Engineer: The target is a DUF2247 family protein from Clostridium.
Target sequence: MLLRINELEDAKIKYDWKTLYVALYLDFIDISVLSDYSVKEMSNKLYVDNEFITELAWGGCEFLKEELLAKMPIELGFEEIEKNSIHWNYELRKLRYCMLRFARNTISNNKELLSKVSEIYADVGYPVEMEEFIPYMPPKDGYDPTKYSIEENNLHMIMLLDKFLEEEKKVIAKLTS
Starting binder sequence: MMTVKEAIEFVEEHKELFLEGGGESVLDELREKFGENLEKIEVDPEDPRSVMSELVEVLRKAQ

This is the structural model for those sequences.
Amino acid sequence: MLLRINELEDAKIKYDWKTLYVALYLDFIDISVLSDYSVKEMSNKLYVDNEFITELAWGGCEFLKEELLAKMPIELGFEEIEKNSIHWNYELRKLRYCMLRFARNTISNNKELLSKVSEIYADVGYPVEMEEFIPYMPPKDGYDPTKYSIEENNLHMIMLLDKFLEEEKKVIAKLTS
Amino acid sequence: MMTVKEAIEFVEEHKELFLEGGGESVLDELREKFGENLEKIEVDPEDPRSVMSELVEVLRKAQ
Repeated sequence: MLLRINELEDAKIKYDWKTLYVALYLDFIDISVLSDYSVKEMSNKLYVDNEFITELAWGGCEFLKEELLAKMPIELGFEEIEKNSIHWNYELRKLRYCMLRFARNTISNNKELLSKVSEIYADVGYPVEMEEFIPYMPPKDGYDPTKYSIEENNLHMIMLLDKFLEEEKKVIAKLTS
Repeated sequence: MMTVKEAIEFVEEHKELFLEGGGESVLDELREKFGENLEKIEVDPEDPRSVMSELVEVLRKAQ
């Protein structure tokens, strides 16, 4: 799933260049999102003296992904974020929320939604806290899916997804405050 | 005790035990990521229904 700048903004969570670094690394955004974010930075500030940001804002980037990943920490002044570090998992948690929220808000068919959620689950590394609403993973807390219809089981998993999203937003808001 | 290769074959032979259409991507990712090493990694499922969750755990640990 690819996030656009609008999906990041609509999630109403704090994100920055470090979030976008992890997103680009994992192919959760297209390079054009860096251009879009650069334009937003320049629009929101009286003065931008960063040539890398200005170059990204012009669009039509000729950079390759690997080149951008190498340049971003240096040009934007942050420490490289190592895969599976505490900071990496913090940024990944934000991206996971954005992707799940976007899927939940745009896919009305329950089976299609759960299929997309399962794709996101794989893309973010199979986190244990998502297992309870993944169709091919065992249910938790004594829920017996053989006692319900397919439609009832799908609604149960979507209810757990909704609960998860509500709690995730609260956690992310506290971590960024 | 079984190898990851044997576990994949078990899931493919016993699709009625697993959620239909939900797990093929897990099997595909295991094959892509480990290739010939599928015969070298072992899992120990407690019963036939836990084989899929053991395979997901292999992928989770390899992140």
Every structure and binding effect discussed here is computed, not measured, so experiments could turn out differently.

Engineer: The first round combines V26I, M52L and R60L. What do the old residues do?

Analyst: Binder residues V26 and M52 both pack on the target's Y136. R60 is busier: it hydrogen-bonds to the target's Y121 and to the backbone of Y126, packs on V128 and forms a salt bridge with E131. Together, the mutations are predicted to be strongly harmful, so the starting design remains the baseline. The model settles on no reliable placement for the variant, so its new contacts can't be read. A likely factor is that leucine has no charge with which to answer E131, but the round can't separate the three changes.

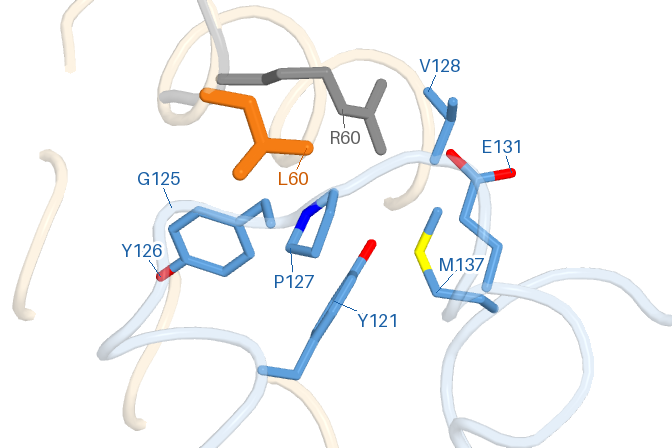
R60L on the binder, with the variant laid onto the earlier design's pose: old side chain gray, new one orange, and target residues including Y121, Y126, V128 and E131 blue. The close-ups each come from a single predicted structure, whose polar contacts are dashed; some don't hold up in repeat predictions, and the text doesn't count them.

Engineer: Next come E29D and R49F. E29 hydrogen-bonds to the target's Y126 and packs on it, while R49, in a loop, has no lasting contact with the target.

Analyst: Predicted affinity increases, and both mutations are carried into the new baseline. D29 keeps the hydrogen bond and the packing on Y126, and F49 still has no steady partner. The gains appear elsewhere: S25 makes a backbone hydrogen bond to Y126, V26 now packs on Y126 as well as Y136, and Q63 hydrogen-bonds to the backbone of G125. Perhaps the shorter acid lets the binder settle closer around Y126, but R49F came with it, so the credit stays shared.

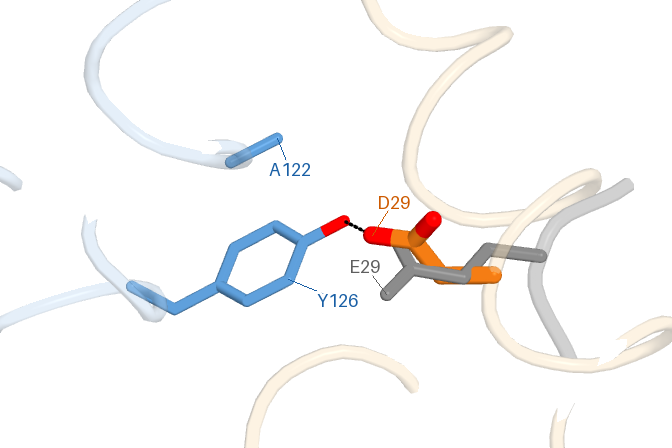
E29D on the binder, with the target's A122 and Y126.

Engineer: The next round is G22N, V26A and L59F. What is at stake?

Analyst: G22 only grazes the target's S115, S118 and Y136. V26 packs on Y126 and Y136, and L59 packs on Y126. The predicted effect is strongly negative, and the baseline stands. That comes despite new contacts: N22 hydrogen-bonds to S115, including its backbone, and to E119, which it also packs against. F59 still packs on Y126. However, A26 loses Y136, and Q63 loses its bond to G125. Alanine's smaller side chain probably covers less of the tyrosine pair, though the blame can't be assigned to one mutation.

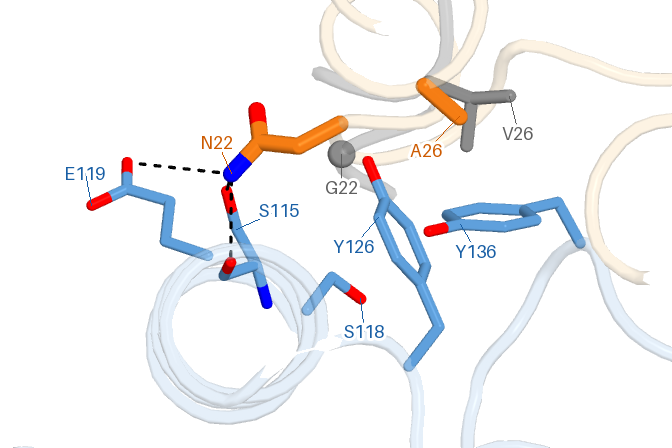
G22N and V26A on the binder, with the target's S115, S118, E119, Y126 and Y136.

Engineer: Now G22H, S53Y and R60W. G22 has the same slight contacts as before, S53 packs on the target's M137 and P138, and R60 still has its bonds to Y121 and Y126, its packing on V128 and its salt bridge with E131.

Analyst: This set is predicted to be very harmful, and none of it is kept. The variant has no dependable modelled pose, so there are no new contacts to compare. Tryptophan is large and aromatic but uncharged, so it can't replace arginine's salt bridge with E131. That may be part of the problem, alongside two other enlarged side chains.

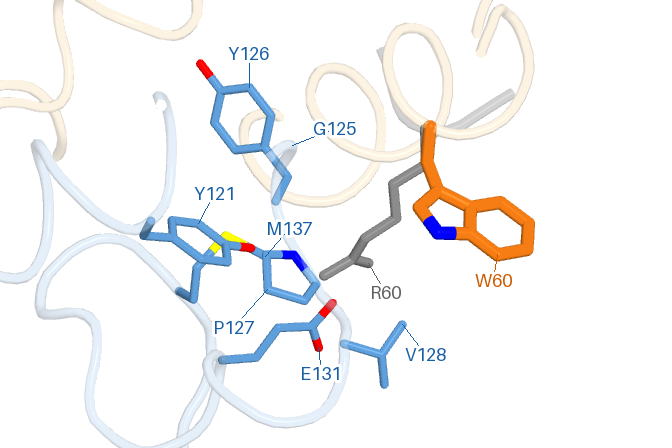
R60W on the binder, with target residues including Y121, Y126, V128 and E131.

Engineer: Next is a single mutation, S50Y. S50 sits in a loop and has no steady contact with the target.

Analyst: It is predicted to be helpful, and Y50 joins the baseline. The new side chain packs on the target's P138. Neighboring F49 now packs on P138 and P139, and R60 adds packing on Y126. D29 loses its packing on Y126 but keeps the hydrogen bond. The likely reason is that a broad aromatic ring suits a proline-rich surface better than a small serine does.

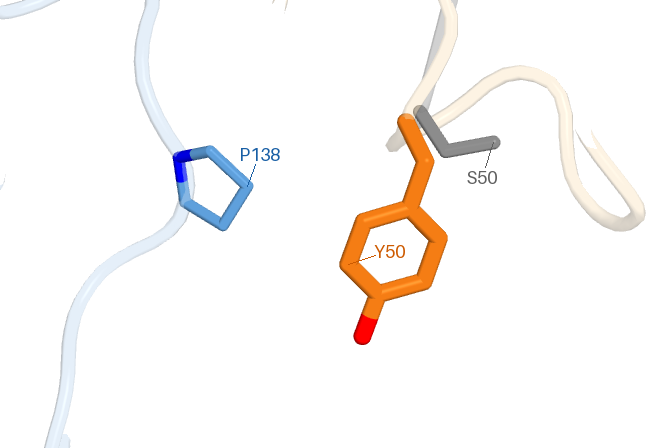
S50Y on the binder, with the target's P138.

Engineer: The next round joins E20D, G23A and D29E.

Analyst: E20 lies near the target's K111 with only marginal contact, and G23 is similarly marginal at Y136. D29 hydrogen-bonds to Y126. With all three changed, predicted affinity decreases, and the baseline is unchanged. D20 is no closer to K111, A23 does pack on Y136, and E29 both bonds to and packs on Y126. The one listed loss is S25's backbone hydrogen bond to Y126. That may contribute, but the contacts don't fully explain the result.

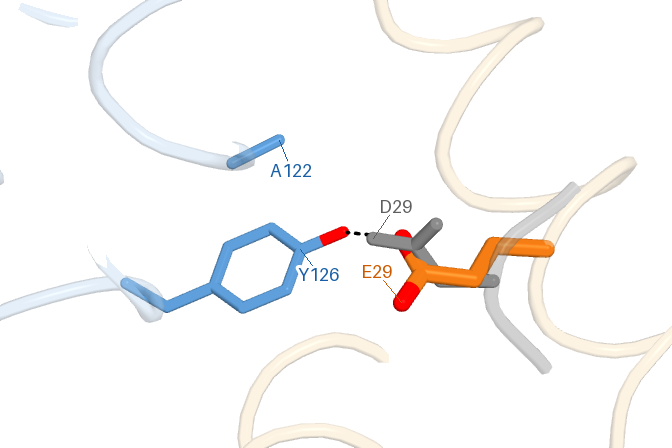
D29E on the binder, with the target's A122 and Y126.

Engineer: What about G22Q with D29E? G22 now skims S118 and Y136, and D29 has its hydrogen bond to Y126.

Analyst: The predicted effect is negative, and heavily so, which leaves the baseline in place. The model gives no trustworthy pose, so the fate of the Y126 bond is unknown. One possibility is that glutamine is too bulky for a spot where glycine sits close to the target, but the two mutations can't be told apart here.

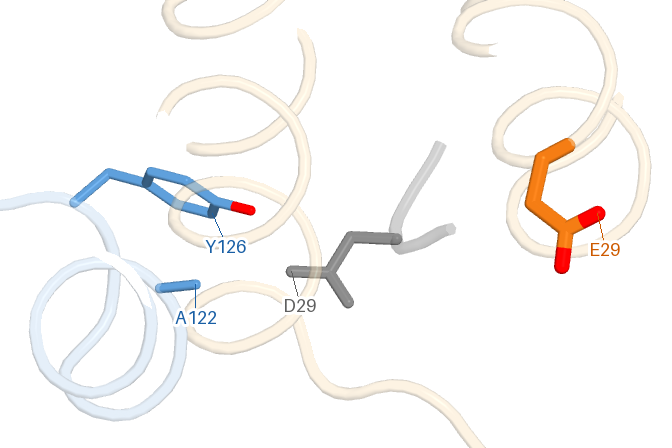
D29E on the binder, with the variant laid onto the earlier design's pose and the target's A122 and Y126 shown.

Engineer: Next, G23Y, D29N and Y50V. G23 lightly touches Y136, D29 bonds to Y126, and Y50 packs on P138.

Analyst: Together they are predicted to be severely harmful, and the baseline holds. Y23 gains packing on Y136, and N29 keeps a hydrogen bond to Y126. V50, however, has no lasting contact. S25 loses its backbone bond to Y126, S53 its packing on M137, and R60 its packing on Y126. Valine lacks the aromatic ring that packed on P138, a plausible part of the loss, though not a proven one.

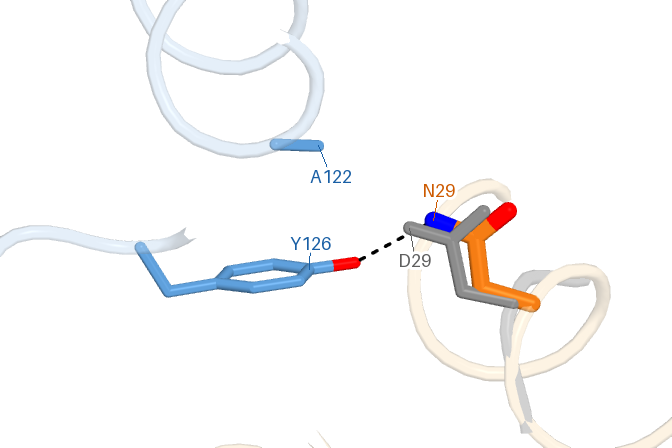
D29N on the binder, with the target's A122 and Y126.

Engineer: V56F is tried alone. V56 is on the last helix and packs on the target's Y126 and M137.

Analyst: Predicted affinity decreases sharply, and V56 stays. No confident placement emerges, so the new contacts are unknown. Since this is the only mutation, the harm belongs to it. Phenylalanine is also nonpolar, so its greater size is the likelier problem.

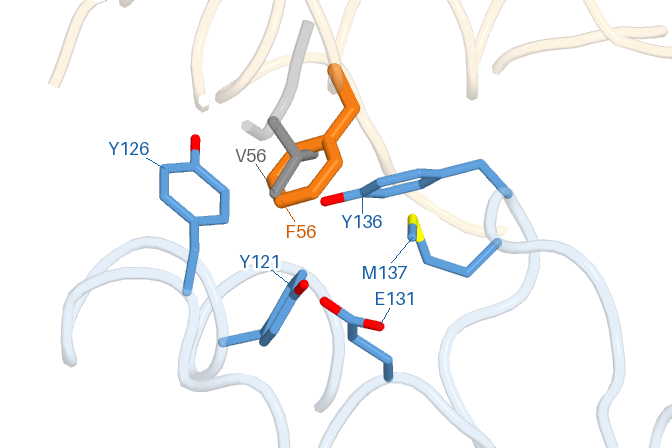
V56F on the binder, with the target's Y121, Y126, E131, Y136 and M137.

Engineer: Then F18Y, S25L and S53N together.

Analyst: F18 makes only slight contact with Y136. S25 uses its backbone to hydrogen-bond to Y126, and S53 packs on M137 and P138. The combination is predicted to be highly damaging, so the baseline carries on. The modelled pose is too uncertain to show what replaced those contacts. L25 could still offer a backbone bond in principle, so its bulk may matter more than the lost hydroxyl, but nothing here isolates it.

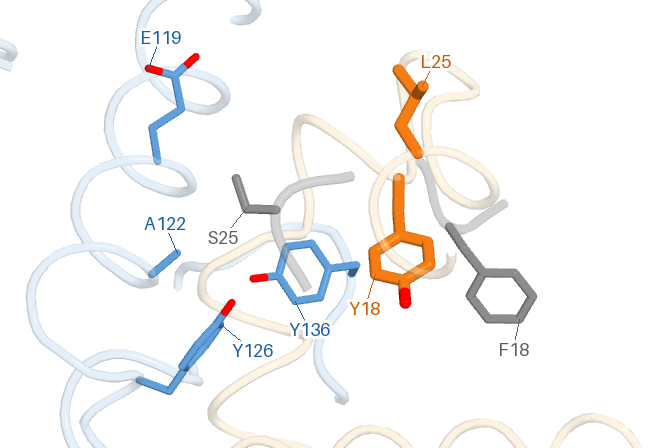
S25L and F18Y on the binder, with the variant laid onto the earlier design's pose and the target's E119, A122, Y126 and Y136 shown.

Engineer: How about E20D with G22Q? E20 is loosely placed by K111, and G22 brushes S118 and Y136.

Analyst: The pair is predicted to be harmful, and neither mutation is adopted. On paper both residues gain: D20 forms a salt bridge with K111, and Q22 packs on S115 and P135. In exchange, neighboring G21 loses its backbone hydrogen bond to S118. The larger side chain at 22 may disturb the loop, a cost the new contacts don't seem to repay.

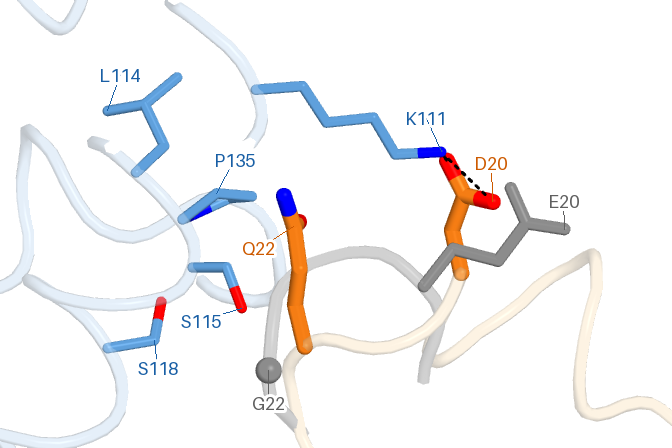
G22Q and E20D on the binder, with the target's K111, L114, S115, S118 and P135.

Engineer: L19Y is next, by itself. Does L19 touch the target?

Analyst: Not steadily, and neither does Y19. Even so, the predicted effect is negative, and L19 is retained. The losses are at a distance: S25's backbone bond to Y126 goes, as does F49's packing on P138 and P139. A larger, more polar side chain may upset the binder's own packing, though that is an inference.

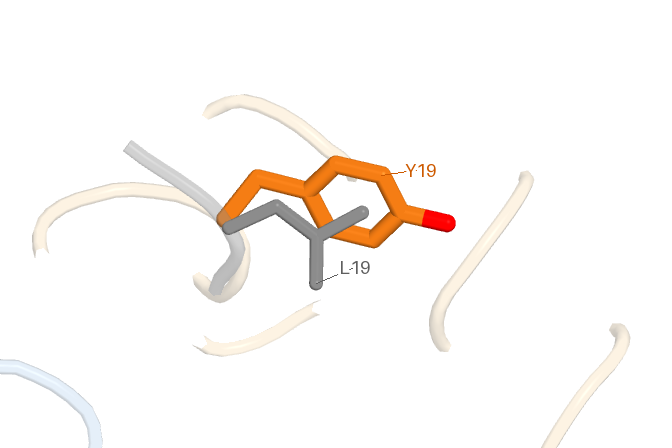
L19Y on the binder, where no target residue is close enough to be drawn.

Engineer: Now F49W and S53D. F49 packs on P138 and P139, S53 on M137 and P138.

Analyst: Predicted affinity decreases by a wide margin, and the baseline is kept. The variant can't be placed with confidence. Tryptophan remains aromatic, so the suspicion leans toward D53, which puts a charge where serine packed on M137 and P138. The round doesn't test that separately.

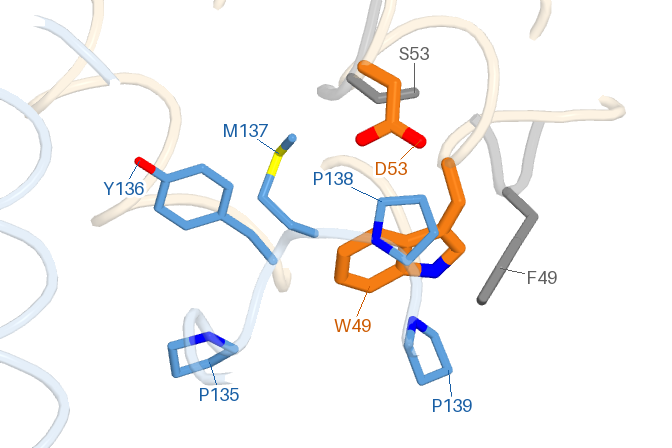
F49W and S53D on the binder, with the variant laid onto the earlier design's pose and the target's P135 through P139 shown.

Engineer: Next, G21P, V26I and V56I. G21 makes a backbone hydrogen bond to S118, V26 packs on Y126 and Y136, and V56 packs on Y126 and M137.

Analyst: The set is predicted to be extremely harmful, and all three original residues remain. There is no reliable pose to inspect. Proline lacks the backbone N-H of other residues and is rigid, so G21P may well disturb that loop contact. The two isoleucines could contribute too.

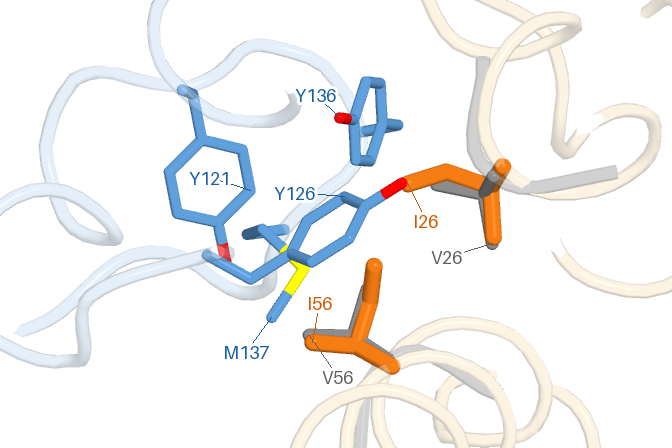
V56I and V26I on the binder, with the target's Y121, Y126, Y136 and M137.

Engineer: D47N, F49R and E54D come together. Only F49 has steady contacts, on P138 and P139.

Analyst: These are predicted to be helpful, and all three enter the baseline. R49 gives up the proline packing and merely skirts P145 and T146, while N47 and D54 touch nothing steadily. Y50 now packs on M137 and P139 as well as P138, although Q63 loses its packing on G125. Perhaps removing F49 leaves Y50 more room on the prolines. The credit still belongs to the group.

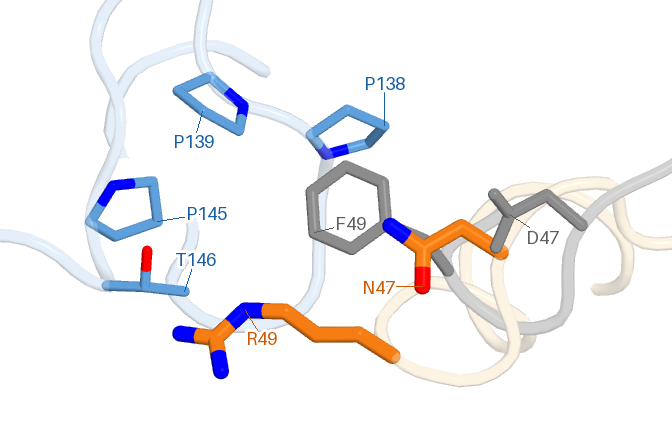
F49R and D47N on the binder, with the target's P138, P139, P145 and T146.

Engineer: And D29E on this baseline, with nothing else changed? D29 hydrogen-bonds to Y126.

Analyst: It is predicted to be strongly harmful, so D29 stays. E29 has no steady contact with the target, Y50 loses its packing on M137, and R60 loses its packing on E131. The extra length may fit poorly in this context, but E29 did bond to Y126 in earlier models, so length alone isn't a full explanation.

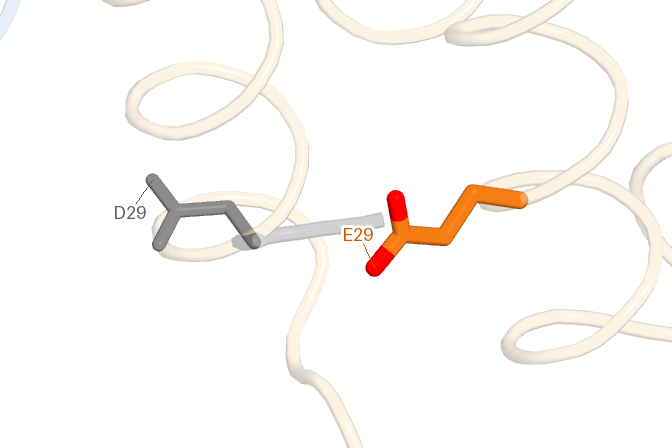
D29E on the binder, with the old binder laid onto the new pose and no target residue close enough to be drawn.

Engineer: Which design finishes as the overall best?

Analyst: The baseline from the D47N + F49R + E54D round. It differs from the start by D47N, E29D, S50Y and E54D, since position 49 is arginine again. Its predicted affinity is far better than the starting design's, and its modelled interface is confident.
Final binder sequence: MMTVKEAIEFVEEHKELFLEGGGESVLDDLREKFGENLEKIEVDPENPRYVMSDLVEVLRKAQ

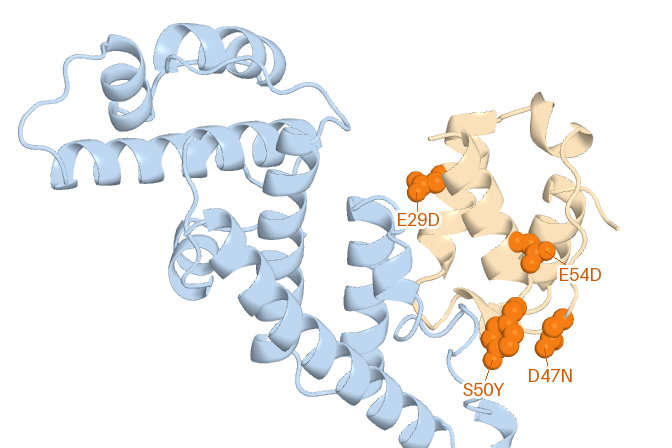
The whole final complex, with the target pale blue, the binder pale orange and the side chains that differ from the start shown as orange spheres.

Engineer: What does this target want from a binder?

Analyst: The predictions favor compact nonpolar side chains against the target's Y126, Y136 and M137, supplied by V26, M52, V56 and L59. V56F is harmful alone; the changes at the other three were tried only in combinations.

At 60, they favor arginine, which reaches Y121, Y126 and E131. Leucine and tryptophan both appear in losing sets. At 29, they favor a short acid for Y126: D29E fails alone in the final context, while asparagine remains unresolved. At 50, they favor an aromatic ring on M137, P138 and P139, with S50Y the clearest single gain.

Small residues look safest at 21, 22 and 53, although every replacement there came with others. E20 suits K111 in the final model. Position 49 is more tolerant, since both phenylalanine and arginine appear in improved designs.

What to avoid is bulk at V56, loss of charge at R60, and trusting new contacts alone: several losing variants gained some. L19Y also warns that a residue away from the target can still matter.